Fitting a nanobody to a JAMM-motif protein

How can a small binder cover an oily surface while accommodating the charges around it? This site, spread over helices, strands and loops, mixes aromatic and aliphatic side chains with arginine and lysine. Nonpolar groups benefit from leaving water, whereas polar groups need replacement partners when buried.

The target is a JAMM-motif protein from Thermoactinomycetaceae, annotated as proteasome lid subunit RPN8/RPN11. All structures and binding outcomes here are computed estimates, and none has been measured.

Target sequence: MAIPTITIGADVIRELEAHCLREKPFEGCGILAGSGNRITRFFPIPNRDRSPHSFSFEPRAYLSTLKQVRQEQLELLGIVHSHPCTDPHPSTRDIREWHYPQLISWILSLKGDQPRLSAYYIRDGQVIPVIYLVKDGSSDRME

Starting nanobody: QVQLQESGGGLVQPGGSLRLSCAASGTSDFGLYSGWYRQAPGKERELVASIDLLGVTEYAESVEGRFTISRDNVKNTLYLQMNSLKPEDTAMYYCRDDVDDSWGQGTQVTVSS

Backbone model:
């Protein structure tokens, strides 16, 4: 049985990168939404921690965003946060605090000159890398 | 599509403790953002505590320091530990899936000497 490949729009990546760069030196965060295996939207959420080493969602914005995702008939497909100064691998805190194993954890590293985006399932303390494809030219959402 | 069942209410003296439970079945949205609410006779339903998927909690000022919300993701169950109970905590307590706007049927808490 083939596992469906996860796709993410190039525009979505540009948006989450811009958000997380603006939030430096703090971790940026937000949610990824779409349909099935296709991530088509990024929703930024303020990091309540205001910390370079941890994140949590500002609760009012988070709940409002979840309701918007439902109203647009989208699915929550992932959580994204940034590592301003470290590699895009989940930290011990990221692993310990992950309580939703069916969701993909996306981590954007801003270490060095180029952002690097990695995706993982985190299940029973295990970090399982997820391969994804970046999709270009998705102009049908502008109509 | 979430089915929510509260339990653990009852009659307790002032200063006592109760632990409420809310078992969720059905859809998977319960763990994203859920909470406990209460409604006293003649009053509006008010938030008591909430918890998000990352474990971040919020509390009403009137219960902070006395109540603790928690979740067991294996049992898909939401809890409210209520300590140092006061007569003004008397209410029907409801759990809610805040995303789905789904409510349980409630469990009565009565604090009386």

Numbering runs sequentially along each chain rather than by an antibody scheme. Mutations are always in the binder, whose binding loops are CDR1, CDR2 and CDR3. Each variant is compared with the parent sequence, the best design so far.

In the starting model, binder CDR1 lies against target Tyr62, Leu63, Leu66 and Tyr100. CDR2 meets target Phe55, Phe57, Tyr62 and Ile79, while acidic residues in CDR3 pair with target Lys67 and Arg70.

Problem: What follows from mutating aspartate 29 to glycine in CDR1 and leucine 54 to lysine in CDR2?

Solution: The pair is predicted to be severely damaging, and no reliable binding mode emerges. Binder Asp29 has no steady partner, but Leu54 rests against target Phe55 and Phe57. Lysine may bring an uncompensated charge to those rings, although glycine could also loosen CDR1.

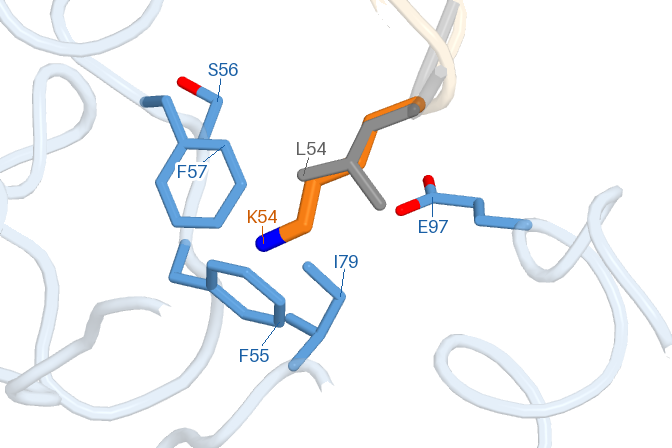
Leucine 54 to lysine is overlaid on the parent pose near target Phe55, Phe57 and Ile79, with the old side chain gray, the new one orange and target residues blue. Only one of the repeated predictions is pictured each time, with dashes for its possible hydrogen bonds; the text follows the consensus of the predictions, so the two can differ.

Problem: How does the binder respond to tyrosine 33 to leucine in CDR1 with valine 99 to lysine in CDR3?

Solution: Heavy damage is predicted, with the binder's placement left uncertain. In the parent, Tyr33 covers target Tyr62 and Leu63, and Val99 meets target Leu66 and Arg70. Losing the ring or putting a positive charge beside arginine could each be responsible.

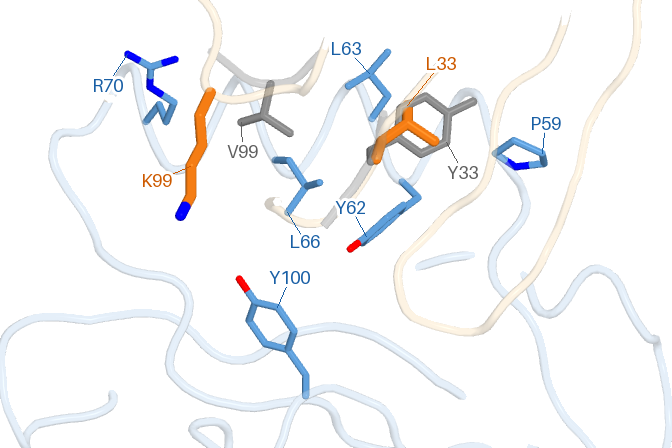
Tyrosine 33 to leucine and valine 99 to lysine are overlaid on the parent pose near target Tyr62, Leu63, Leu66 and Arg70.

Problem: What about leucine 32 to valine in CDR1 with aspartate 98 to methionine in CDR3?

Solution: These mutations are predicted to be tolerated, and the parent stays. Binder Val32 keeps the backbone hydrogen bond with target Tyr62 and the contact with Leu66, but no longer reaches Tyr100. Binder Met98 meets target Leu63, as aspartate does. New packing by binder Tyr33 and Leu53 may offset the losses.

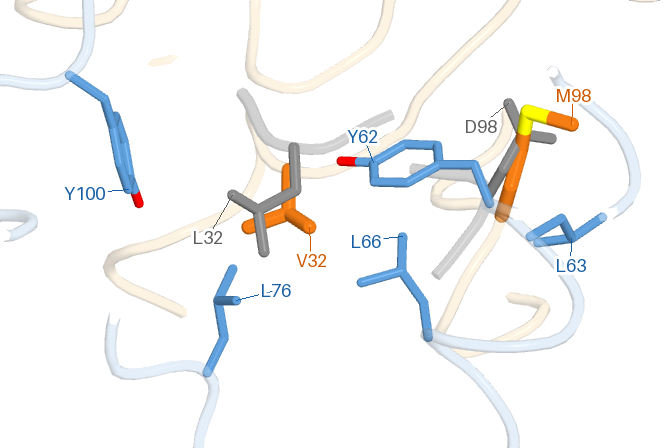
Leucine 32 to valine and aspartate 98 to methionine appear with target Tyr62, Leu63, Leu66 and Tyr100.

Problem: What happens when CDR1 takes glycine 31 to isoleucine and serine 34 to alanine?

Solution: The variant is predicted to be strongly damaging. Neither original residue has a steady target contact, and binder Ile31 only grazes target Tyr100. That tyrosine trades a hydrogen bond with binder Ser28 for one with Arg71. These contacts explain little, though the loop may need glycine's flexibility.

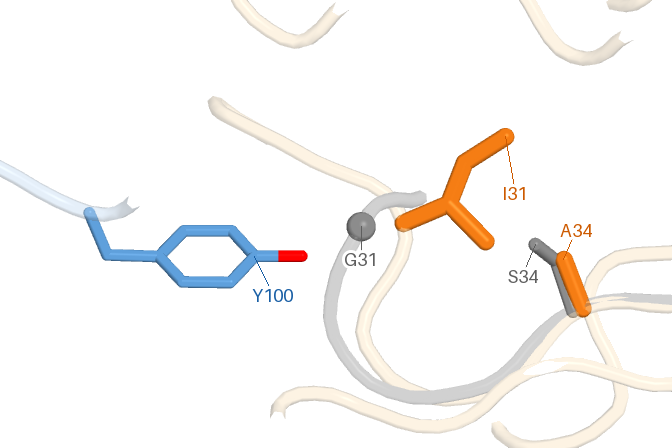
Glycine 31 to isoleucine and serine 34 to alanine are shown with target Tyr100.

Problem: How does leucine 54 to isoleucine in CDR2 fare alongside aspartate 98 to glycine in CDR3?

Solution: The prediction is again very damaging. Binder Ile54 keeps target Phe55 but exchanges Phe57 for Ser56, while Gly98 loses target Leu63. Isoleucine branches nearer the backbone than leucine and may fit the rings less well, but either mutation could carry the cost.

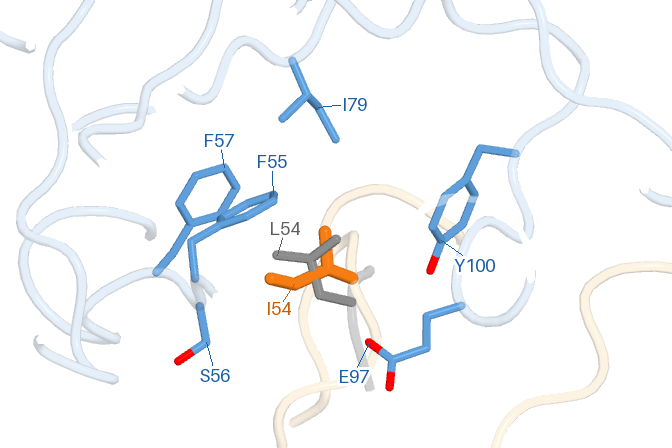
Leucine 54 to isoleucine is shown beside target Phe55, Ser56 and Phe57.

Problem: What is the effect of leucine 53 to isoleucine in CDR2 with aspartate 100 to threonine in CDR3?

Solution: This combination is predicted to be advantageous and becomes the parent sequence. Binder Ile53 retains target Tyr62 and Ile79 and adds Tyr100, which loses its hydrogen bond with binder Ser28. Binder Thr100 packs against target Arg70 in place of a salt bridge. Exposed salt bridges often contribute little, so extra packing may compensate, though neither mutation is tested alone.

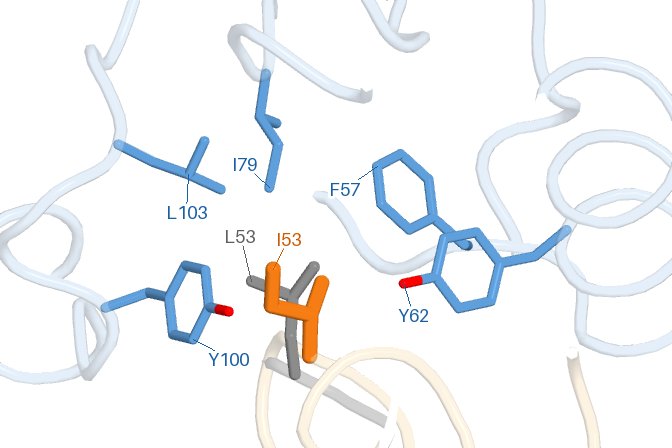
Leucine 53 to isoleucine is shown among target Tyr62, Ile79 and Tyr100.

Problem: What does aspartate 101 to glutamate in CDR3 do by itself?

Solution: It is predicted to be tolerated, with no clear gain, and is not carried forward. Both acids form a salt bridge with target Lys67, whose flexible side chain can presumably accommodate either length.

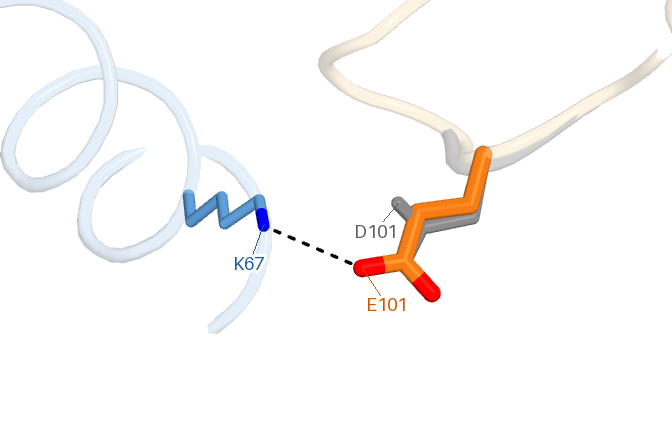
Aspartate 101 to glutamate is shown with target Lys67.

Problem: What comes of serine 28 to valine in CDR1 and leucine 54 to tryptophan in CDR2?

Solution: Together they are predicted to be highly damaging, leaving no dependable model of the complex. Binder Ser28 only brushes target Tyr100 in this parent, so suspicion falls more on position 54. Tryptophan may be too bulky for leucine's place against target Phe55 and Phe57.

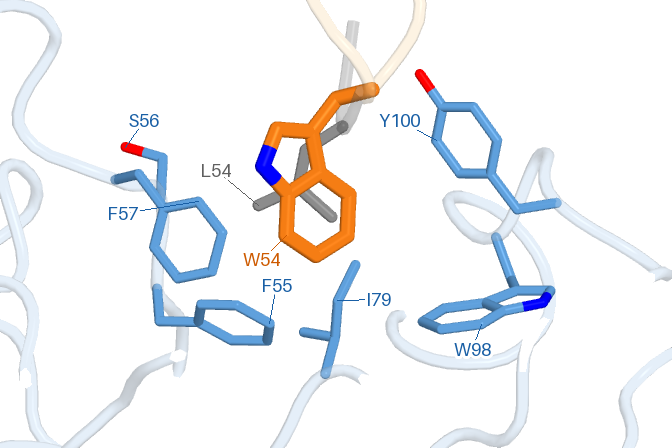
Leucine 54 to tryptophan is shown near target Phe55, Phe57 and Ile79.

Problem: How does CDR3 fare with aspartate 98 to phenylalanine and aspartate 101 to glutamate?

Solution: The result is predicted to be advantageous, and both mutations enter the parent sequence. Binder Glu101 keeps the salt bridge with target Lys67, while Phe98 makes only glancing contact with target Leu63 and Lys67. Binder Ile53 gains a backbone hydrogen bond with target Tyr62, and binder Leu54 reaches target Ile79. Since glutamate alone makes little difference, phenylalanine probably drives the gain, perhaps by shifting how the binder sits.

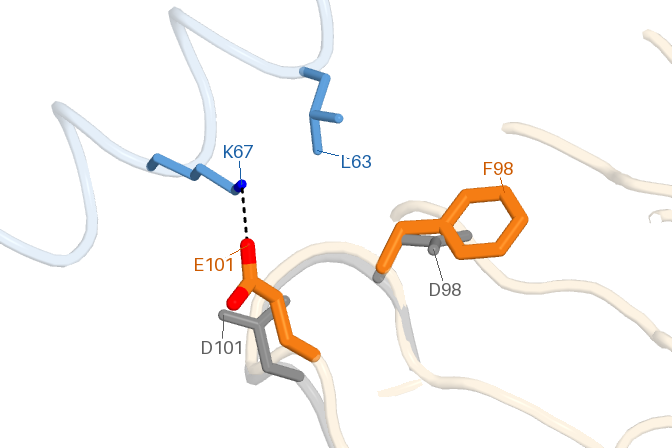
Aspartate 98 to phenylalanine and aspartate 101 to glutamate appear with target Leu63 and Lys67.

Problem: What if leucine 54 to serine in CDR2 accompanies phenylalanine 98 to asparagine in CDR3?

Solution: A large, damaging effect is predicted, and the binder finds no convincing position. Serine is probably too small and polar to replace leucine against target Phe55, Phe57 and Ile79. Asparagine also removes the newly adopted ring near target Leu63, so the blame cannot be divided.

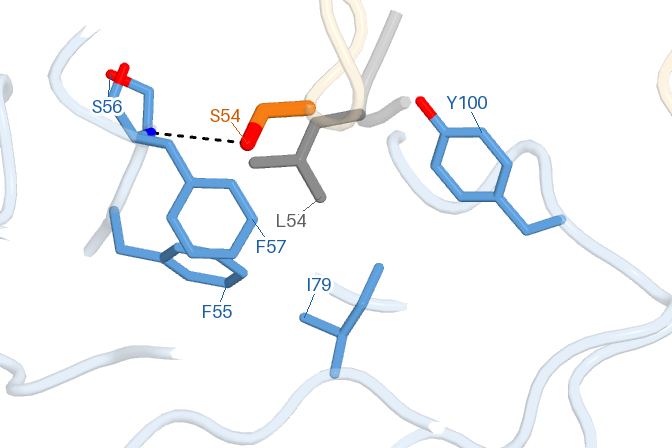
Leucine 54 to serine is shown near target Phe55, Phe57 and Ile79.

Problem: Where do tyrosine 33 to phenylalanine in CDR1 and leucine 54 to histidine in CDR2 lead?

Solution: They are predicted to be severely damaging, with no trustworthy arrangement of the two proteins. Phenylalanine preserves a ring that could meet target Tyr62 and Leu63, dropping only the hydroxyl. Histidine makes the larger chemical change, offering polar nitrogens to target Phe55, Phe57 and Ile79, and seems the likelier cause.

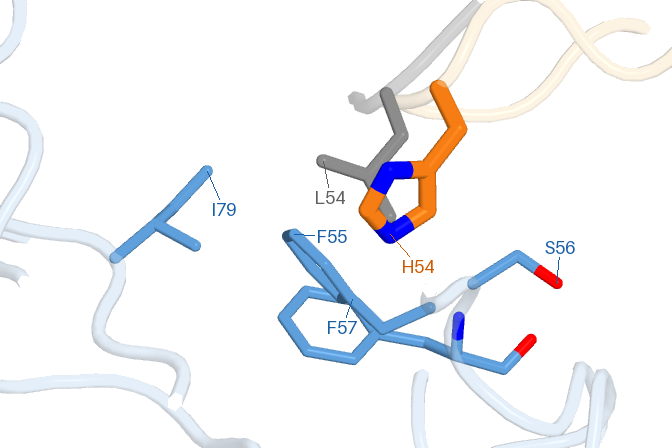
Leucine 54 to histidine is shown near target Phe55, Phe57 and Ile79.

Problem: What results from leucine 32 to phenylalanine in CDR1 with isoleucine 53 to leucine in CDR2?

Solution: Both together are predicted to be tolerated, and the parent is retained. Binder Phe32 adds target Leu76 and Tyr100 to its packing. Binder Leu53 gains target Leu103 but stops packing against Tyr62. Both positions keep their backbone hydrogen bonds with target Tyr62, which may matter more than the exact nonpolar side chain.

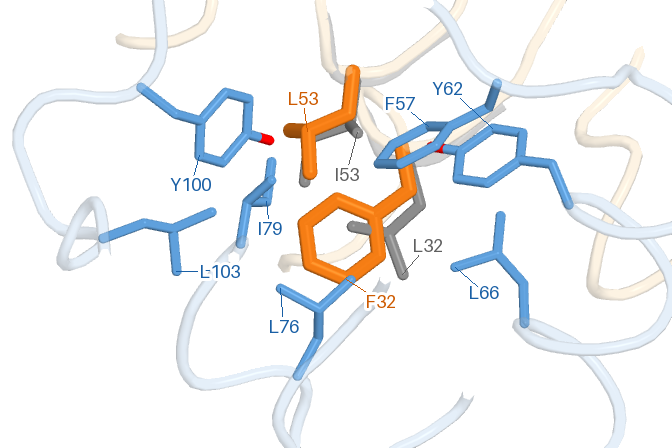
Leucine 32 to phenylalanine and isoleucine 53 to leucine appear with target Tyr62, Leu76, Tyr100 and Leu103.

Problem: How do leucine 54 to tyrosine in CDR2 and threonine 100 to glycine in CDR3 affect the design?

Solution: The modelled outcome is very damaging, and the docking becomes uncertain. Tyrosine's rigid ring may not fit where leucine meets target Phe55, Phe57 and Ile79. Glycine also removes the side chain lying against target Arg70 and could loosen CDR3.

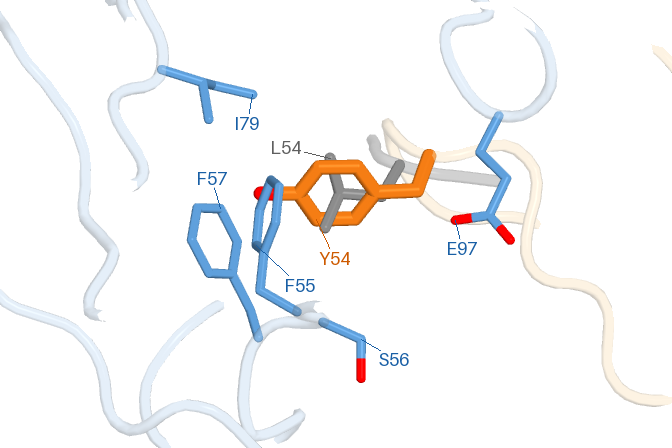
Leucine 54 to tyrosine is shown near target Phe55, Phe57 and Ile79.

Problem: What should we expect from tyrosine 33 to valine in CDR1 and glutamate 101 to tryptophan in CDR3?

Solution: This variant is predicted to be heavily damaging and yields no credible complex. Valine is probably too short to cover target Tyr62 and Leu63 as tyrosine does, and tryptophan cannot form the salt bridge with target Lys67. Either loss might suffice.

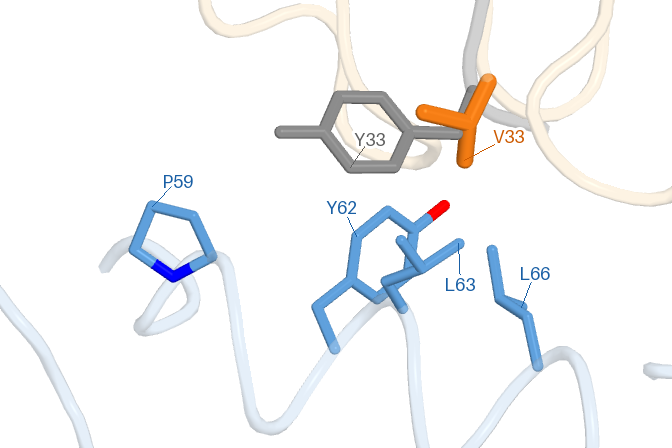
Tyrosine 33 to valine is overlaid on the parent pose near target Tyr62, Leu63 and Leu66.

Problem: What changes with glycine 31 to phenylalanine in CDR1 and phenylalanine 98 to tyrosine in CDR3?

Solution: Substantial damage is predicted. Binder Tyr98 packs against target Leu63 and binder Phe31 skims target Tyr100, but binder Ile53 loses its backbone hydrogen bond with target Tyr62. As with isoleucine earlier, replacing glycine may distort CDR1, though the hydroxyl at 98 cannot be ruled out.

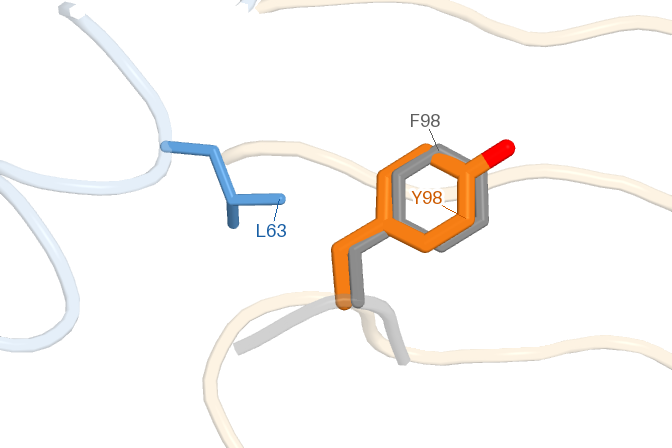
Phenylalanine 98 to tyrosine is shown with target Leu63.

Problem: How does the interface take isoleucine 53 to alanine in CDR2 with valine 99 to isoleucine in CDR3?

Solution: The pair is predicted to be tolerated, leaving the parent in place. Binder Ala53 gives up packing with target Tyr62, Leu76 and Ile79, but keeps Tyr100 and the backbone hydrogen bond with Tyr62. Binder Leu32 now reaches target Leu76 and Tyr100, perhaps compensating. Binder Ile99 meets target Leu66 and Arg70 just as valine does.

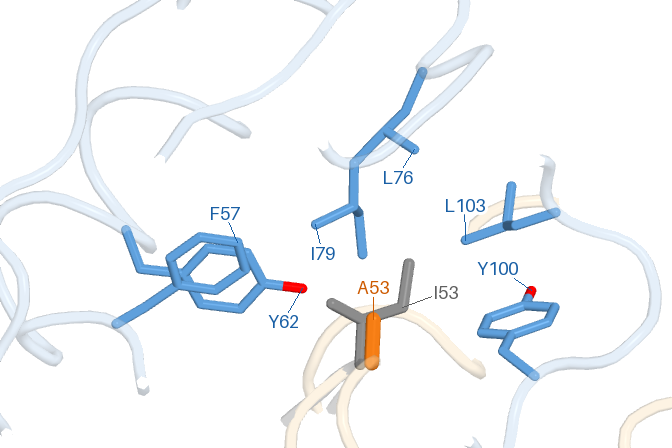
Isoleucine 53 to alanine is shown among target Tyr62, Leu76, Ile79 and Tyr100.

Problem: What does leucine 54 to asparagine in CDR2 do alone?

Solution: It is predicted to be severely damaging, and no reliable binding mode remains. Asparagine resembles leucine in shape, but its amide would find little to hydrogen-bond with among the side chains of target Phe55, Phe57 and Ile79. This mutation isolates position 54 and, with the earlier variants, suggests a need for both nonpolar character and a close fit.

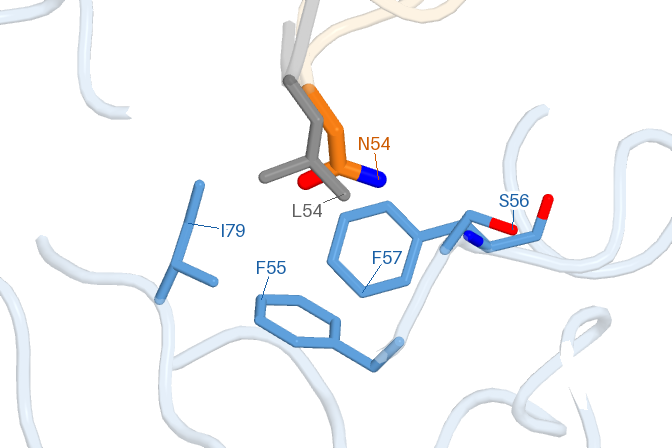
Leucine 54 to asparagine is overlaid on the parent pose near target Phe55, Phe57 and Ile79.

Problem: What does aspartate 29 to tyrosine in CDR1 do alone?

Solution: This mutation is predicted to be advantageous and is kept. Binder Asp29 has no steady partner, whereas Tyr29 packs against target Arg70. An aromatic ring can lie along arginine's flat, charged end or its hydrocarbon stem, which plausibly explains the gain.

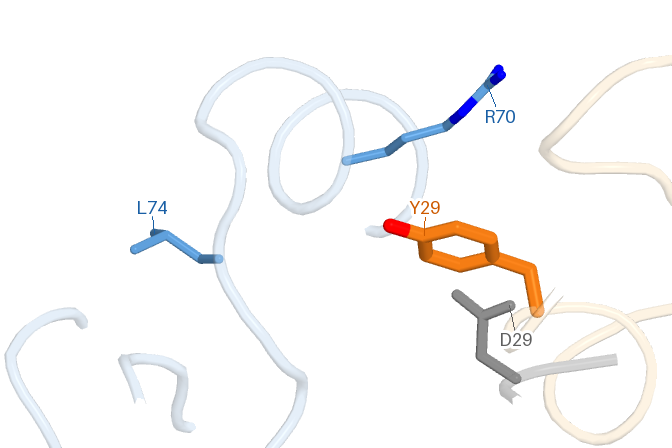
Aspartate 29 to tyrosine is shown with target Arg70 and Leu74.

This last variant is the best overall, with a confidently modelled interface and a large predicted improvement over the start. It carries Tyr29, Ile53, Phe98, Thr100 and Glu101.

Final nanobody: QVQLQESGGGLVQPGGSLRLSCAASGTSYFGLYSGWYRQAPGKERELVASIDILGVTEYAESVEGRFTISRDNVKNTLYLQMNSLKPEDTAMYYCRDFVTESWGQGTQVTVSS

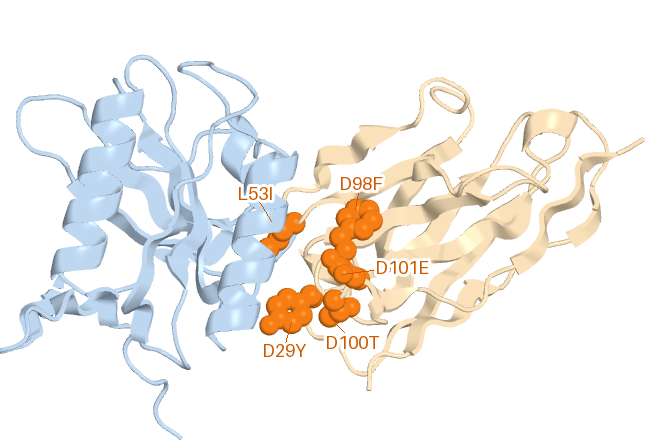
The final complex shows the target in pale blue and the binder in pale orange, with side chains that differ from the start as orange spheres.

For this target, the predictions favor a nonpolar center with selected charges at its edges. Leucine is the preferred residue at binder position 54, against target Phe55, Phe57 and Ile79. Binder positions 32 and 53 accept several nonpolar side chains while their backbone hydrogen bonds with target Tyr62 persist. Binder Tyr33, over target Tyr62 and Leu63, and Gly31, whose backbone bonds with target Tyr100 in the final model, seem worth preserving, although neither is mutated alone.

Around target Arg70, the predictions favor packing from tyrosine at binder position 29, valine or isoleucine at 99, and threonine at 100. Phenylalanine appears helpful at 98 despite little direct contact. Either acid at 101 pairs with target Lys67, and binder Glu58 pairs with target Arg48. They argue against polar, charged or aromatic residues at 54 and, less certainly, against isoleucine there, bulk at 31, lysine at 99 or loss of the acid at 101.